# Mutating a minibinder against a MarR-family regulator

The target was a bacterial transcriptional regulator of the MarR family, possibly just one domain of it. The site combined a helical surface with neighboring strands and a loop.

Target sequence: MPKDDDILLDLNQFFPYQLSILAQQVTEFIAKIYEKHGLTRTDWRVLAAVGFHGEISARDICKFTRLEKMPVSRAIAKLIRAGLLLQHPGSLDRRTNVLNLTSEGAKVHQHIIPLVKAQEERLLEGLSTQEREQLKALTVKLGQQLEVATK

Starting binder, a 64-residue minibinder: MMTDKERRLLEILKQMKEHYESYKKIFAHFEKRGGDEDDIEDNFEIFMIIMKDSFEEILQILEE

This is the structural model for those sequences.
């Protein structure tokens, strides 16, 4: 039947579905590292965002991580109660409060970073250097096309 | 002499007091300088979650 490909959608051949499944598999593969430290995916992404930026508002954490406000607020509250984050007025705009790592938060973050980087290497181990560069470039290109296209 | 349960409750209450005092300073800063309404709401929400989780932990310890 020559029209089966035109009418039926095989999810296993549909690139958006393939990408979604791969992203879930990658997420679960990396998650094994921070879950050993009692962190959910959201907890780790918040902690990592603060560690990367040095200081960042809750609103900008949502933008950076592409997470919804309430899950981020819950993670921030949890991390503050655990003594890993603190709040203070921003260095660049004192009207905005920002999050920073505490000394204990920095220790946890610095301990986990090499472990997640080693897991990333295991993920990419089967790809050549050229393949890794191409994959990164294509991922960025597609992401940029989507940002321009959303109007 | 304090029991283990009493010590755990005291630790939570001290932390709650510290978070309350920290929030008061943040709010006073917003009142003096003016602040972004969204930022004010975000900080209040986080504070309320911290208090809620602390109360829940206190109740859990008392029910042991």
């Amino acid at each position: 039947m020559p029209k089966d490909d035109d009418i039926l959608l095989d999810l296993n051949q549909f690139f958006p579905y393939q990408l979604s499944i791969l992203a879930q598999q990658v997420t679960e593969f990396i998650a094994k590292i921070y879950e050993k430290h009692g962190l959910t995916r959201t907890d780790w992404r918040v902690l990592a965002a603060v560690g990367f930026h040095g200081e960042i508002s809750a609103r900008d954490i949502c933008k950076f991580t592409r997470l919804e406000k309430m899950p981020v607020s819950r993670a921030i509250a949890k991390l503050i109660r655990a003594g890993l984050l603190l709040q203070h007025p921003g260095s660049l705009d004192r009207r905005t409060n920002v999050l920073n790592l505490t000394s204990e938060g920095a220790k946890v973050h610095q301990h986990i970073i090499p472990l997640v980087k080693a897991q990333e290497e295991r993920l990419l181990e089967g790809l050549s250097t050229q393949e890794r560069e191409q994959l990164k470039a294509l991922t960025v290109k597609l992401g940029q096309q989507l940002e321009v296209a959303t109007k | 002499m304090m029991t283990d349960k009493e010590r755990r409750l005291l630790e939570i209450l001290k932390q709650m007091k510290e978070h309350y005092e920290s929030y008061k300073k943040i709010f006073a800063h917003f009142e003096k300088r003016g602040g972004d309404e969204d930022d004010i709401e975000d900080n209040f929400e986080i504070f309320m979650i911290i208090m809620k989780d602390s109360f829940e932990e206190i109740l859990q310890i008392l029910e042991e």

At the outset, the binder's second helix lay along the target's Ser73 to Arg81, with acidic side chains reaching the target's Arg59, Lys69 and Arg81. Its first helix approached the target's Pro89, Arg94 and Asn97.

None of these binders was made or assayed, so every structure and binding effect is a prediction. Each trial applied a mutation to the baseline, the best design up to that point.

## Glu57Gln

Glu57Gln, in the binder's second helix, ranked worse. Glutamate had formed a salt bridge with the target's Arg81, and the neutral amide yielded no reliable model of binding, suggesting that the charge mattered.

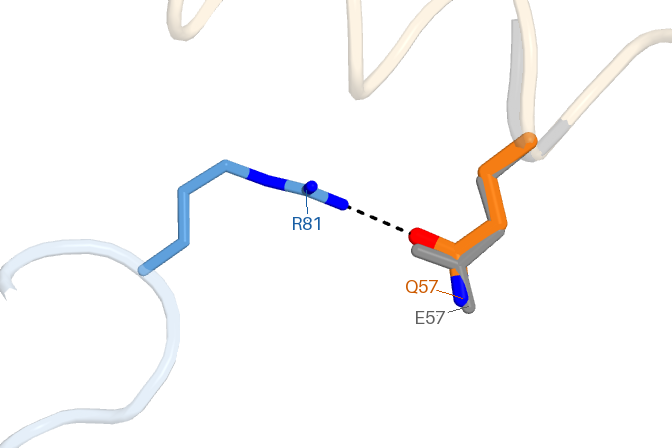
Glu57Gln beside Arg81, with the old side chain gray, the new one orange and target residues blue. The close-ups each come from a single predicted structure, whose polar contacts are dashed; a bond that most other predictions lack is treated as absent in the text.

## Glu45Ser

Glu45Ser left predicted binding about level. Glutamate had paired with the target's Lys69, rested against Met70 and hydrogen-bonded to Ser73, whereas serine only grazed Ser73. The binder's Asp42 gained contact with the target's Ala58, perhaps compensating. The baseline stayed.

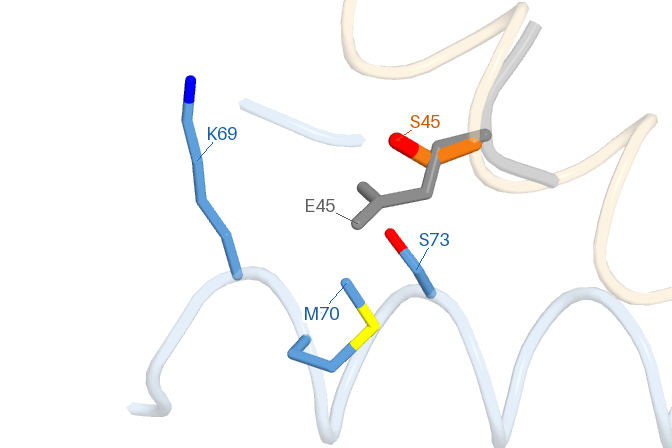
Glu45Ser with the target's Lys69, Met70 and Ser73.

## His29Lys

The predicted effect of His29Lys, in the first helix, was neutral. Histidine had leaned on the target's Pro89 and Arg94 and hydrogen-bonded to the Arg94 backbone. Lysine gave this up and put a positive charge near that arginine. The contacts did not explain the tolerance, and histidine stayed.

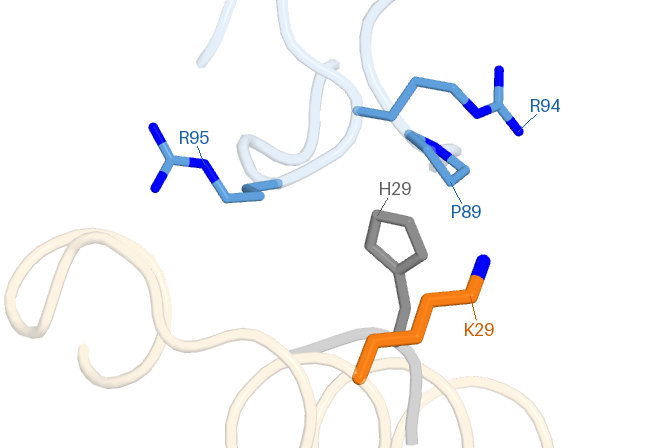
His29Lys with the target's Pro89, Arg94 and Arg95.

## Ile50Thr

Ile50Thr was predicted to destabilize the complex severely. Isoleucine had nestled against the target's Ala77, Ile80 and Arg81; with threonine, the binder could not be placed with confidence. A smaller, polar side chain probably suited this largely nonpolar patch poorly.

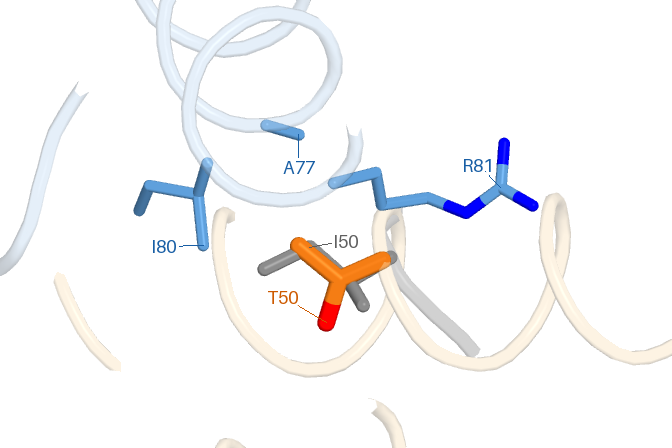
Ile50Thr with the target's Ala77, Ile80 and Arg81.

## His29Asn

His29Asn was predicted to boost binding and became the baseline. Asparagine shed histidine's packing against the target's Pro89 and Arg94 but kept the bond to the Arg94 backbone, while the binder's Asp39 added a hydrogen bond to the target's Asn97. A compact, neutral group may have fitted this loop better than either histidine or lysine.

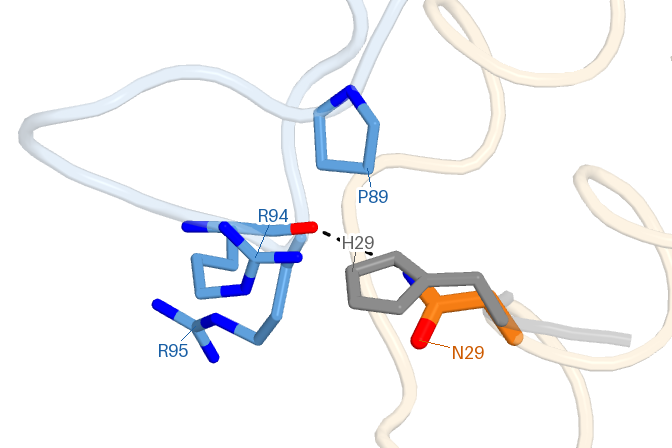
His29Asn with the target's Pro89, Arg94 and Arg95.

## Asn43Gly

Asn43Gly, in the second helix, had a negative predicted effect. Asparagine had hydrogen-bonded to the target's Gln87 and lain against Asn97; glycine scarcely reached either. The binder's Ile26 gained contacts with the target's His88 and Pro89, but Asp39 lost its newly added bond. Glycine may also have loosened the helix.

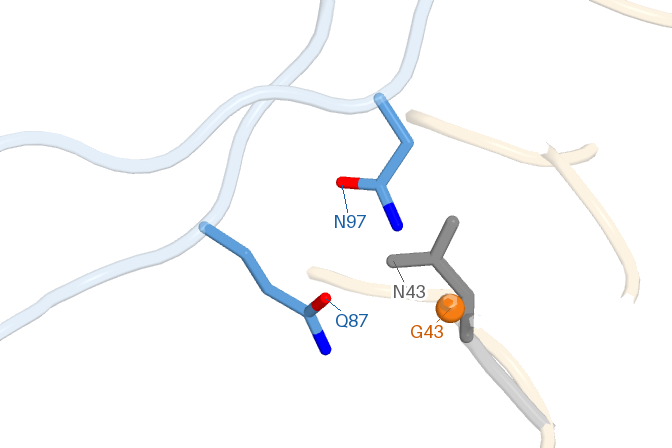
Asn43Gly with the target's Gln87 and Asn97.

## Phe30Asn

With Phe30Asn, the ranking hardly moved. Phenylalanine, in the first helix, had made no lasting target contact, and asparagine merely brushed the target's Arg95 and Asn97, apparently too lightly to matter. Phenylalanine was retained.

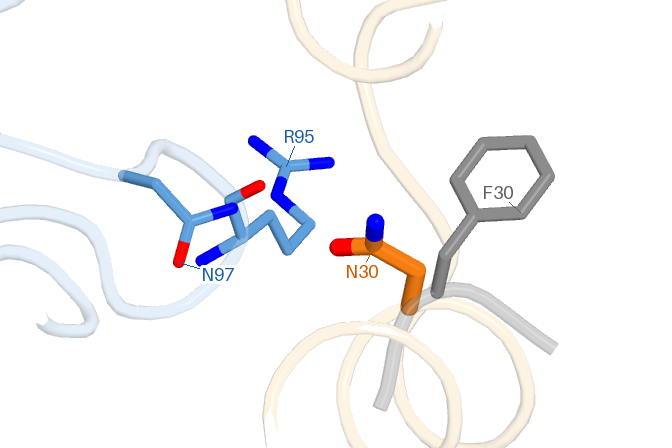
Phe30Asn with the target's Arg95 and Asn97.

## Asp39His

Asp39His ranked far worse. Histidine, early in the second helix, still touched the target's Thr96 but lost aspartate's hydrogen bonds to Asn97, including the one to its backbone. New salt bridges from the binder's Asp38 and Asp42 to the target's Arg59 did not rescue it. This spot seemed to favor a small, acidic hydrogen-bond acceptor.

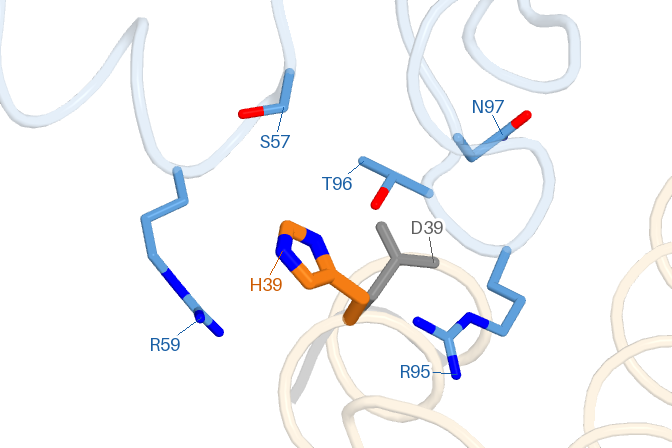
Asp39His with the target's Ser57, Arg59, Arg95, Thr96 and Asn97.

## Ile26Val

Ile26Val was predicted to diminish binding. Both side chains reached from the first helix to the target's Asn97, and the binder's Asp38 even gained a salt bridge to the target's Arg59. The contacts left the decline unexplained, though valine may have filled the space less well.

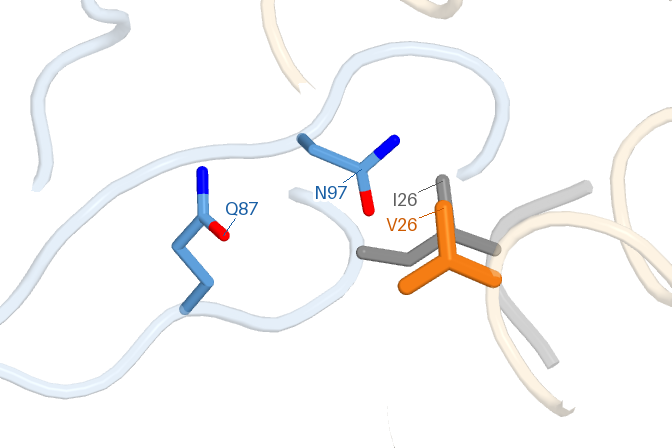
Ile26Val with the target's Gln87 and Asn97.

## Ile46Val

For Ile46Val, the predicted effect was negative. Valine met the same target residues as isoleucine, Ser73, Ile76 and Ala77, and the binder's Asp39 gained packing against the target's Asn97. Being one carbon smaller, valine plausibly made a looser fit against the target helix.

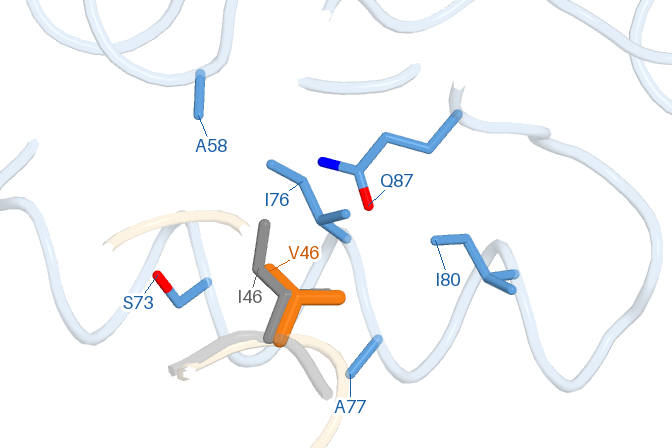
Ile46Val with the target's Ala58, Ser73, Ile76, Ala77, Ile80 and Gln87.

## Glu57Gln with Asn29 in place

On this baseline, Glu57Gln was predicted to destabilize the complex. Glutamine traded the salt bridge with the target's Arg81 for a hydrogen bond, which apparently could not replace the charge pairing, even with the binder's Asp38 and Asp42 newly bridging to the target's Arg59.

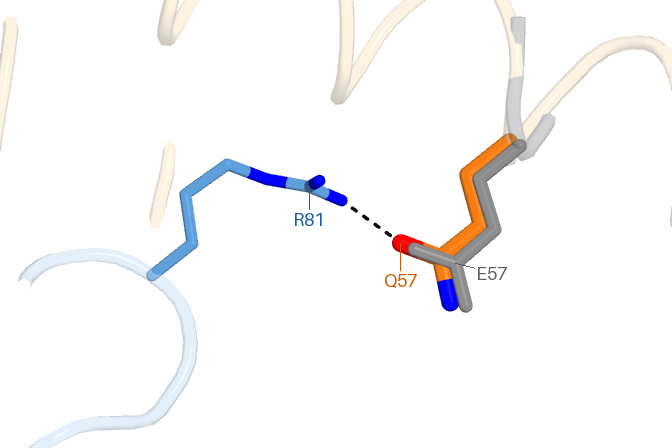
Glu57Gln with the target's Arg81.

## Ser54Arg

Ser54Arg was predicted to diminish binding sharply. Serine, in the second helix, had hydrogen-bonded to the target's Arg81, and the mutant gave no trustworthy bound arrangement. Placing a bulky cation beside another likely brought both crowding and repulsion.

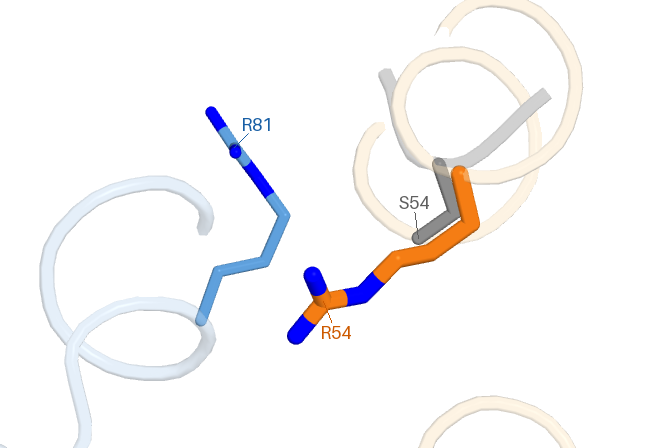
Ser54Arg with the target's Arg81.

## Ser22His

Ser22His ranked better and was carried forward. Serine had lacked a stable target contact, but the longer histidine hydrogen-bonded to the backbone of the target's Gln87. The binder's His19, Tyr23 and Asp42 also engaged the target's Ile80, Gln87 and Arg59, respectively. Broader contact along the first helix seemed to outweigh losing Ile26's packing and one Asp39 hydrogen bond, both with the target's Asn97.

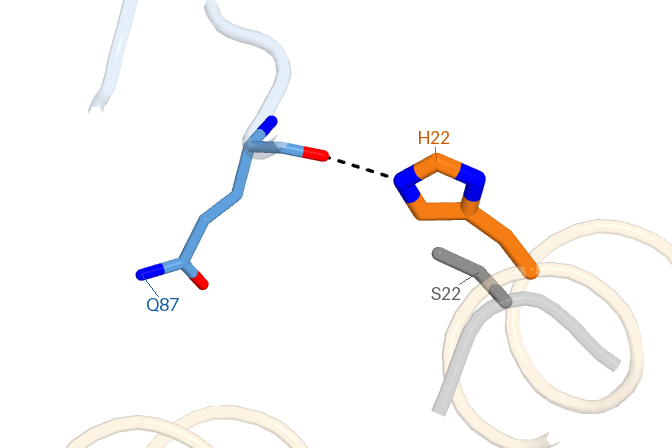
Ser22His with the target's Gln87.

## Gln15Glu

Gln15Glu, in the first helix, had a negative predicted effect. Glutamine had just skimmed the target's Arg81, and glutamate formed no persistent contact despite its complementary charge. The binder's His19, Asp42 and Asp53 lost their contacts with the target's Ile80, Arg59 and Arg81, respectively, hinting at a shift across the interface.

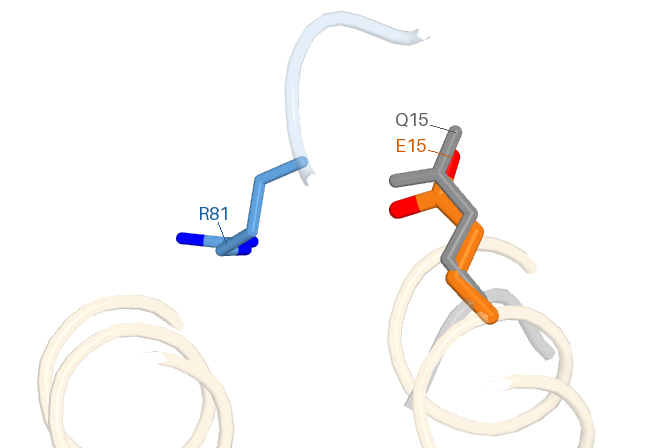
Gln15Glu with the target's Arg81.

## Asp36Glu

Asp36Glu made no appreciable difference to predicted binding. In this background, neither acid held a steady target contact from the loop between the binder's helices, so extra length presumably offered little. Aspartate remained.

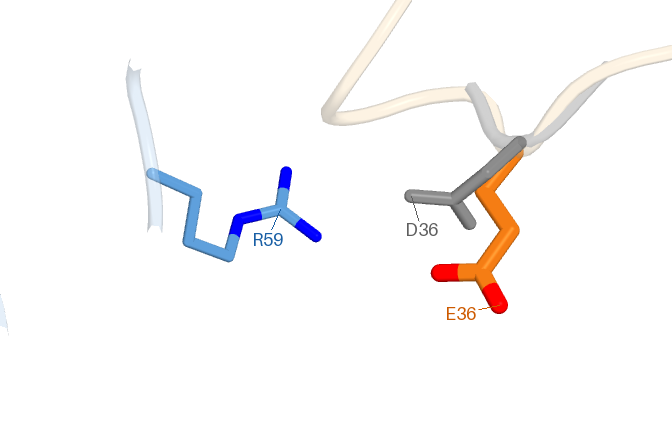
Asp36Glu with the target's Arg59.

## Glu57Leu

Glu57Leu ranked worse. Leucine made only glancing contact with the target's Arg81, where glutamate had formed a salt bridge. As with glutamine, the missing negative charge was the likely cause.

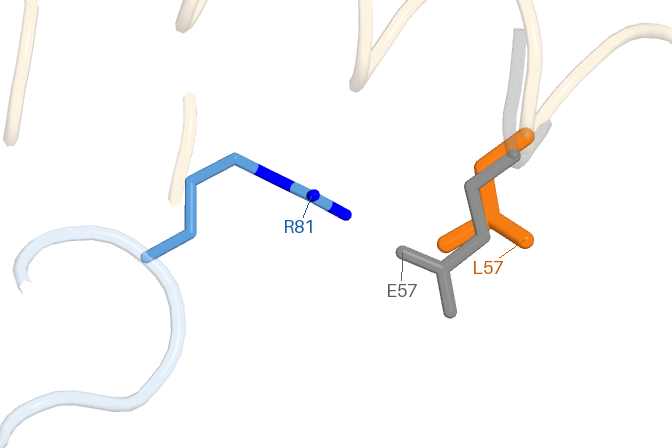
Glu57Leu with the target's Arg81.

## Asn43Asp

Asn43Asp was predicted to stabilize the complex and joined the baseline. Like asparagine, aspartate hydrogen-bonded to the target's Gln87 and Asn97 and rested against Asn97. The binder's Asp39 left the target's Thr96 and Asn97 backbone to pair with Arg59, which the binder's Asp42 released. The carboxylate may have accepted stronger hydrogen bonds or better suited the basic surroundings.

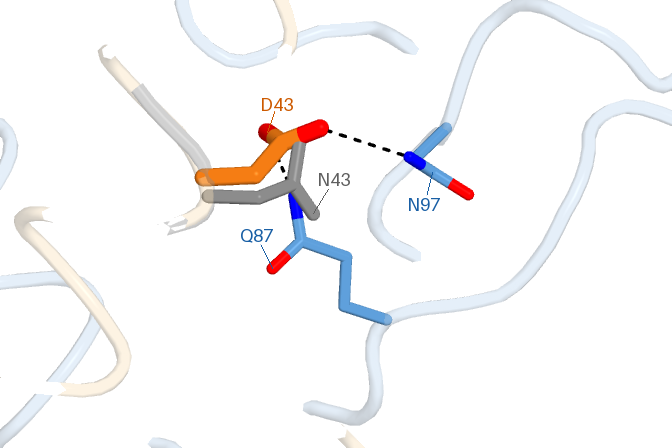
Asn43Asp with the target's Gln87 and Asn97.

## Asp53Leu

The predicted effect of Asp53Leu was negligible, so the baseline stood. Aspartate, in the second helix, had lain against the target's Arg81 without a salt bridge. Leucine kept that contact and added the target's Lys78, suggesting that charge was dispensable here.

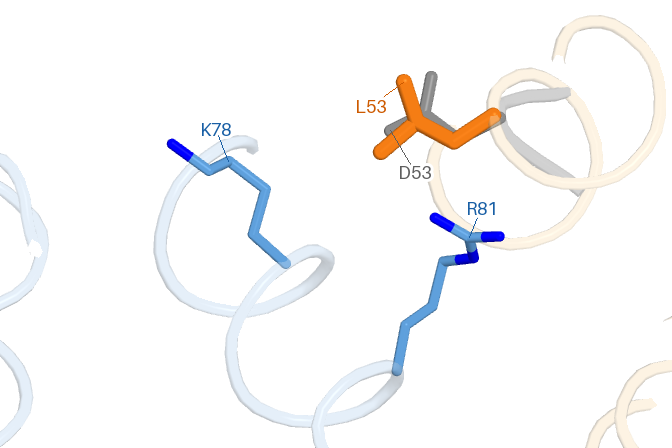
Asp53Leu with the target's Lys78 and Arg81.

## Asp39Ala

Asp39Ala was predicted to diminish binding. Alanine hardly reached the target's Arg59, aspartate's salt-bridge partner. The binder's Asn29 also lost its bond to the target's Arg94 backbone, while the binder's Arg33 took up that bond and touched Pro89. As with histidine, removing the carboxylate seemed costly.

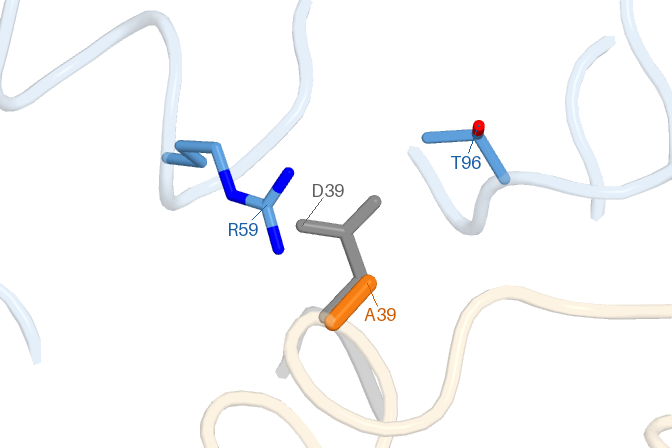
Asp39Ala with the target's Arg59 and Thr96.

## The resulting design

The best design carried His29Asn, Ser22His and Asn43Asp. It ranked far better than the start, and its interface was predicted with confidence.

Final sequence: MMTDKERRLLEILKQMKEHYEHYKKIFANFEKRGGDEDDIEDDFEIFMIIMKDSFEEILQILEE

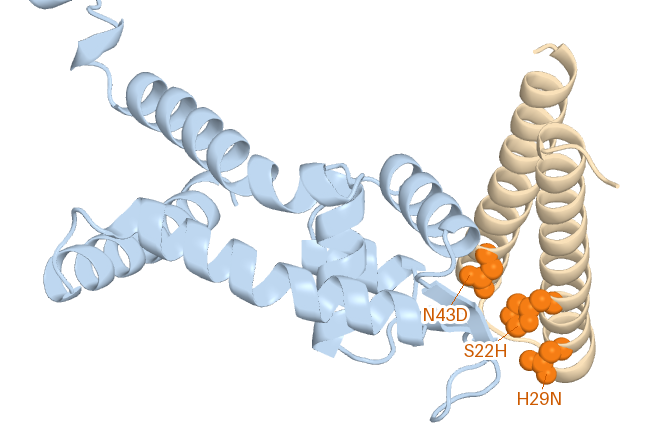
The whole final complex, with the target pale blue, the binder pale orange and side chains that differ from the start as orange spheres.

## What this target wants from a binder

The predictions favored full-sized nonpolar side chains against the target helix around Ala77, supplied by the binder's Ile46 and Ile50, with the untested Ile49 alongside. On the flanks they favored acids: the binder's Asp39 facing the target's Arg59, and Glu57 facing Arg81, with a small hydrogen-bonding Ser54 nearby.

Along the target's strands and loop, they favored well-placed polar groups. The binder's His22 and Asn29 reached the backbones of the target's Gln87 and Arg94, and its Asp43 bonded to Gln87 and Asn97. Binder positions 30, 36, 45 and 53 tolerated the substitutions tried.

The predictions argued against shrinking the binder's isoleucines at 26, 46 or 50, removing the charge at 39 or 57, and placing glycine at 43 or arginine at 54. Nor did they reward acid indiscriminately: aspartate helped at 43, where it had partners, while glutamate at 15 found none and ranked worse.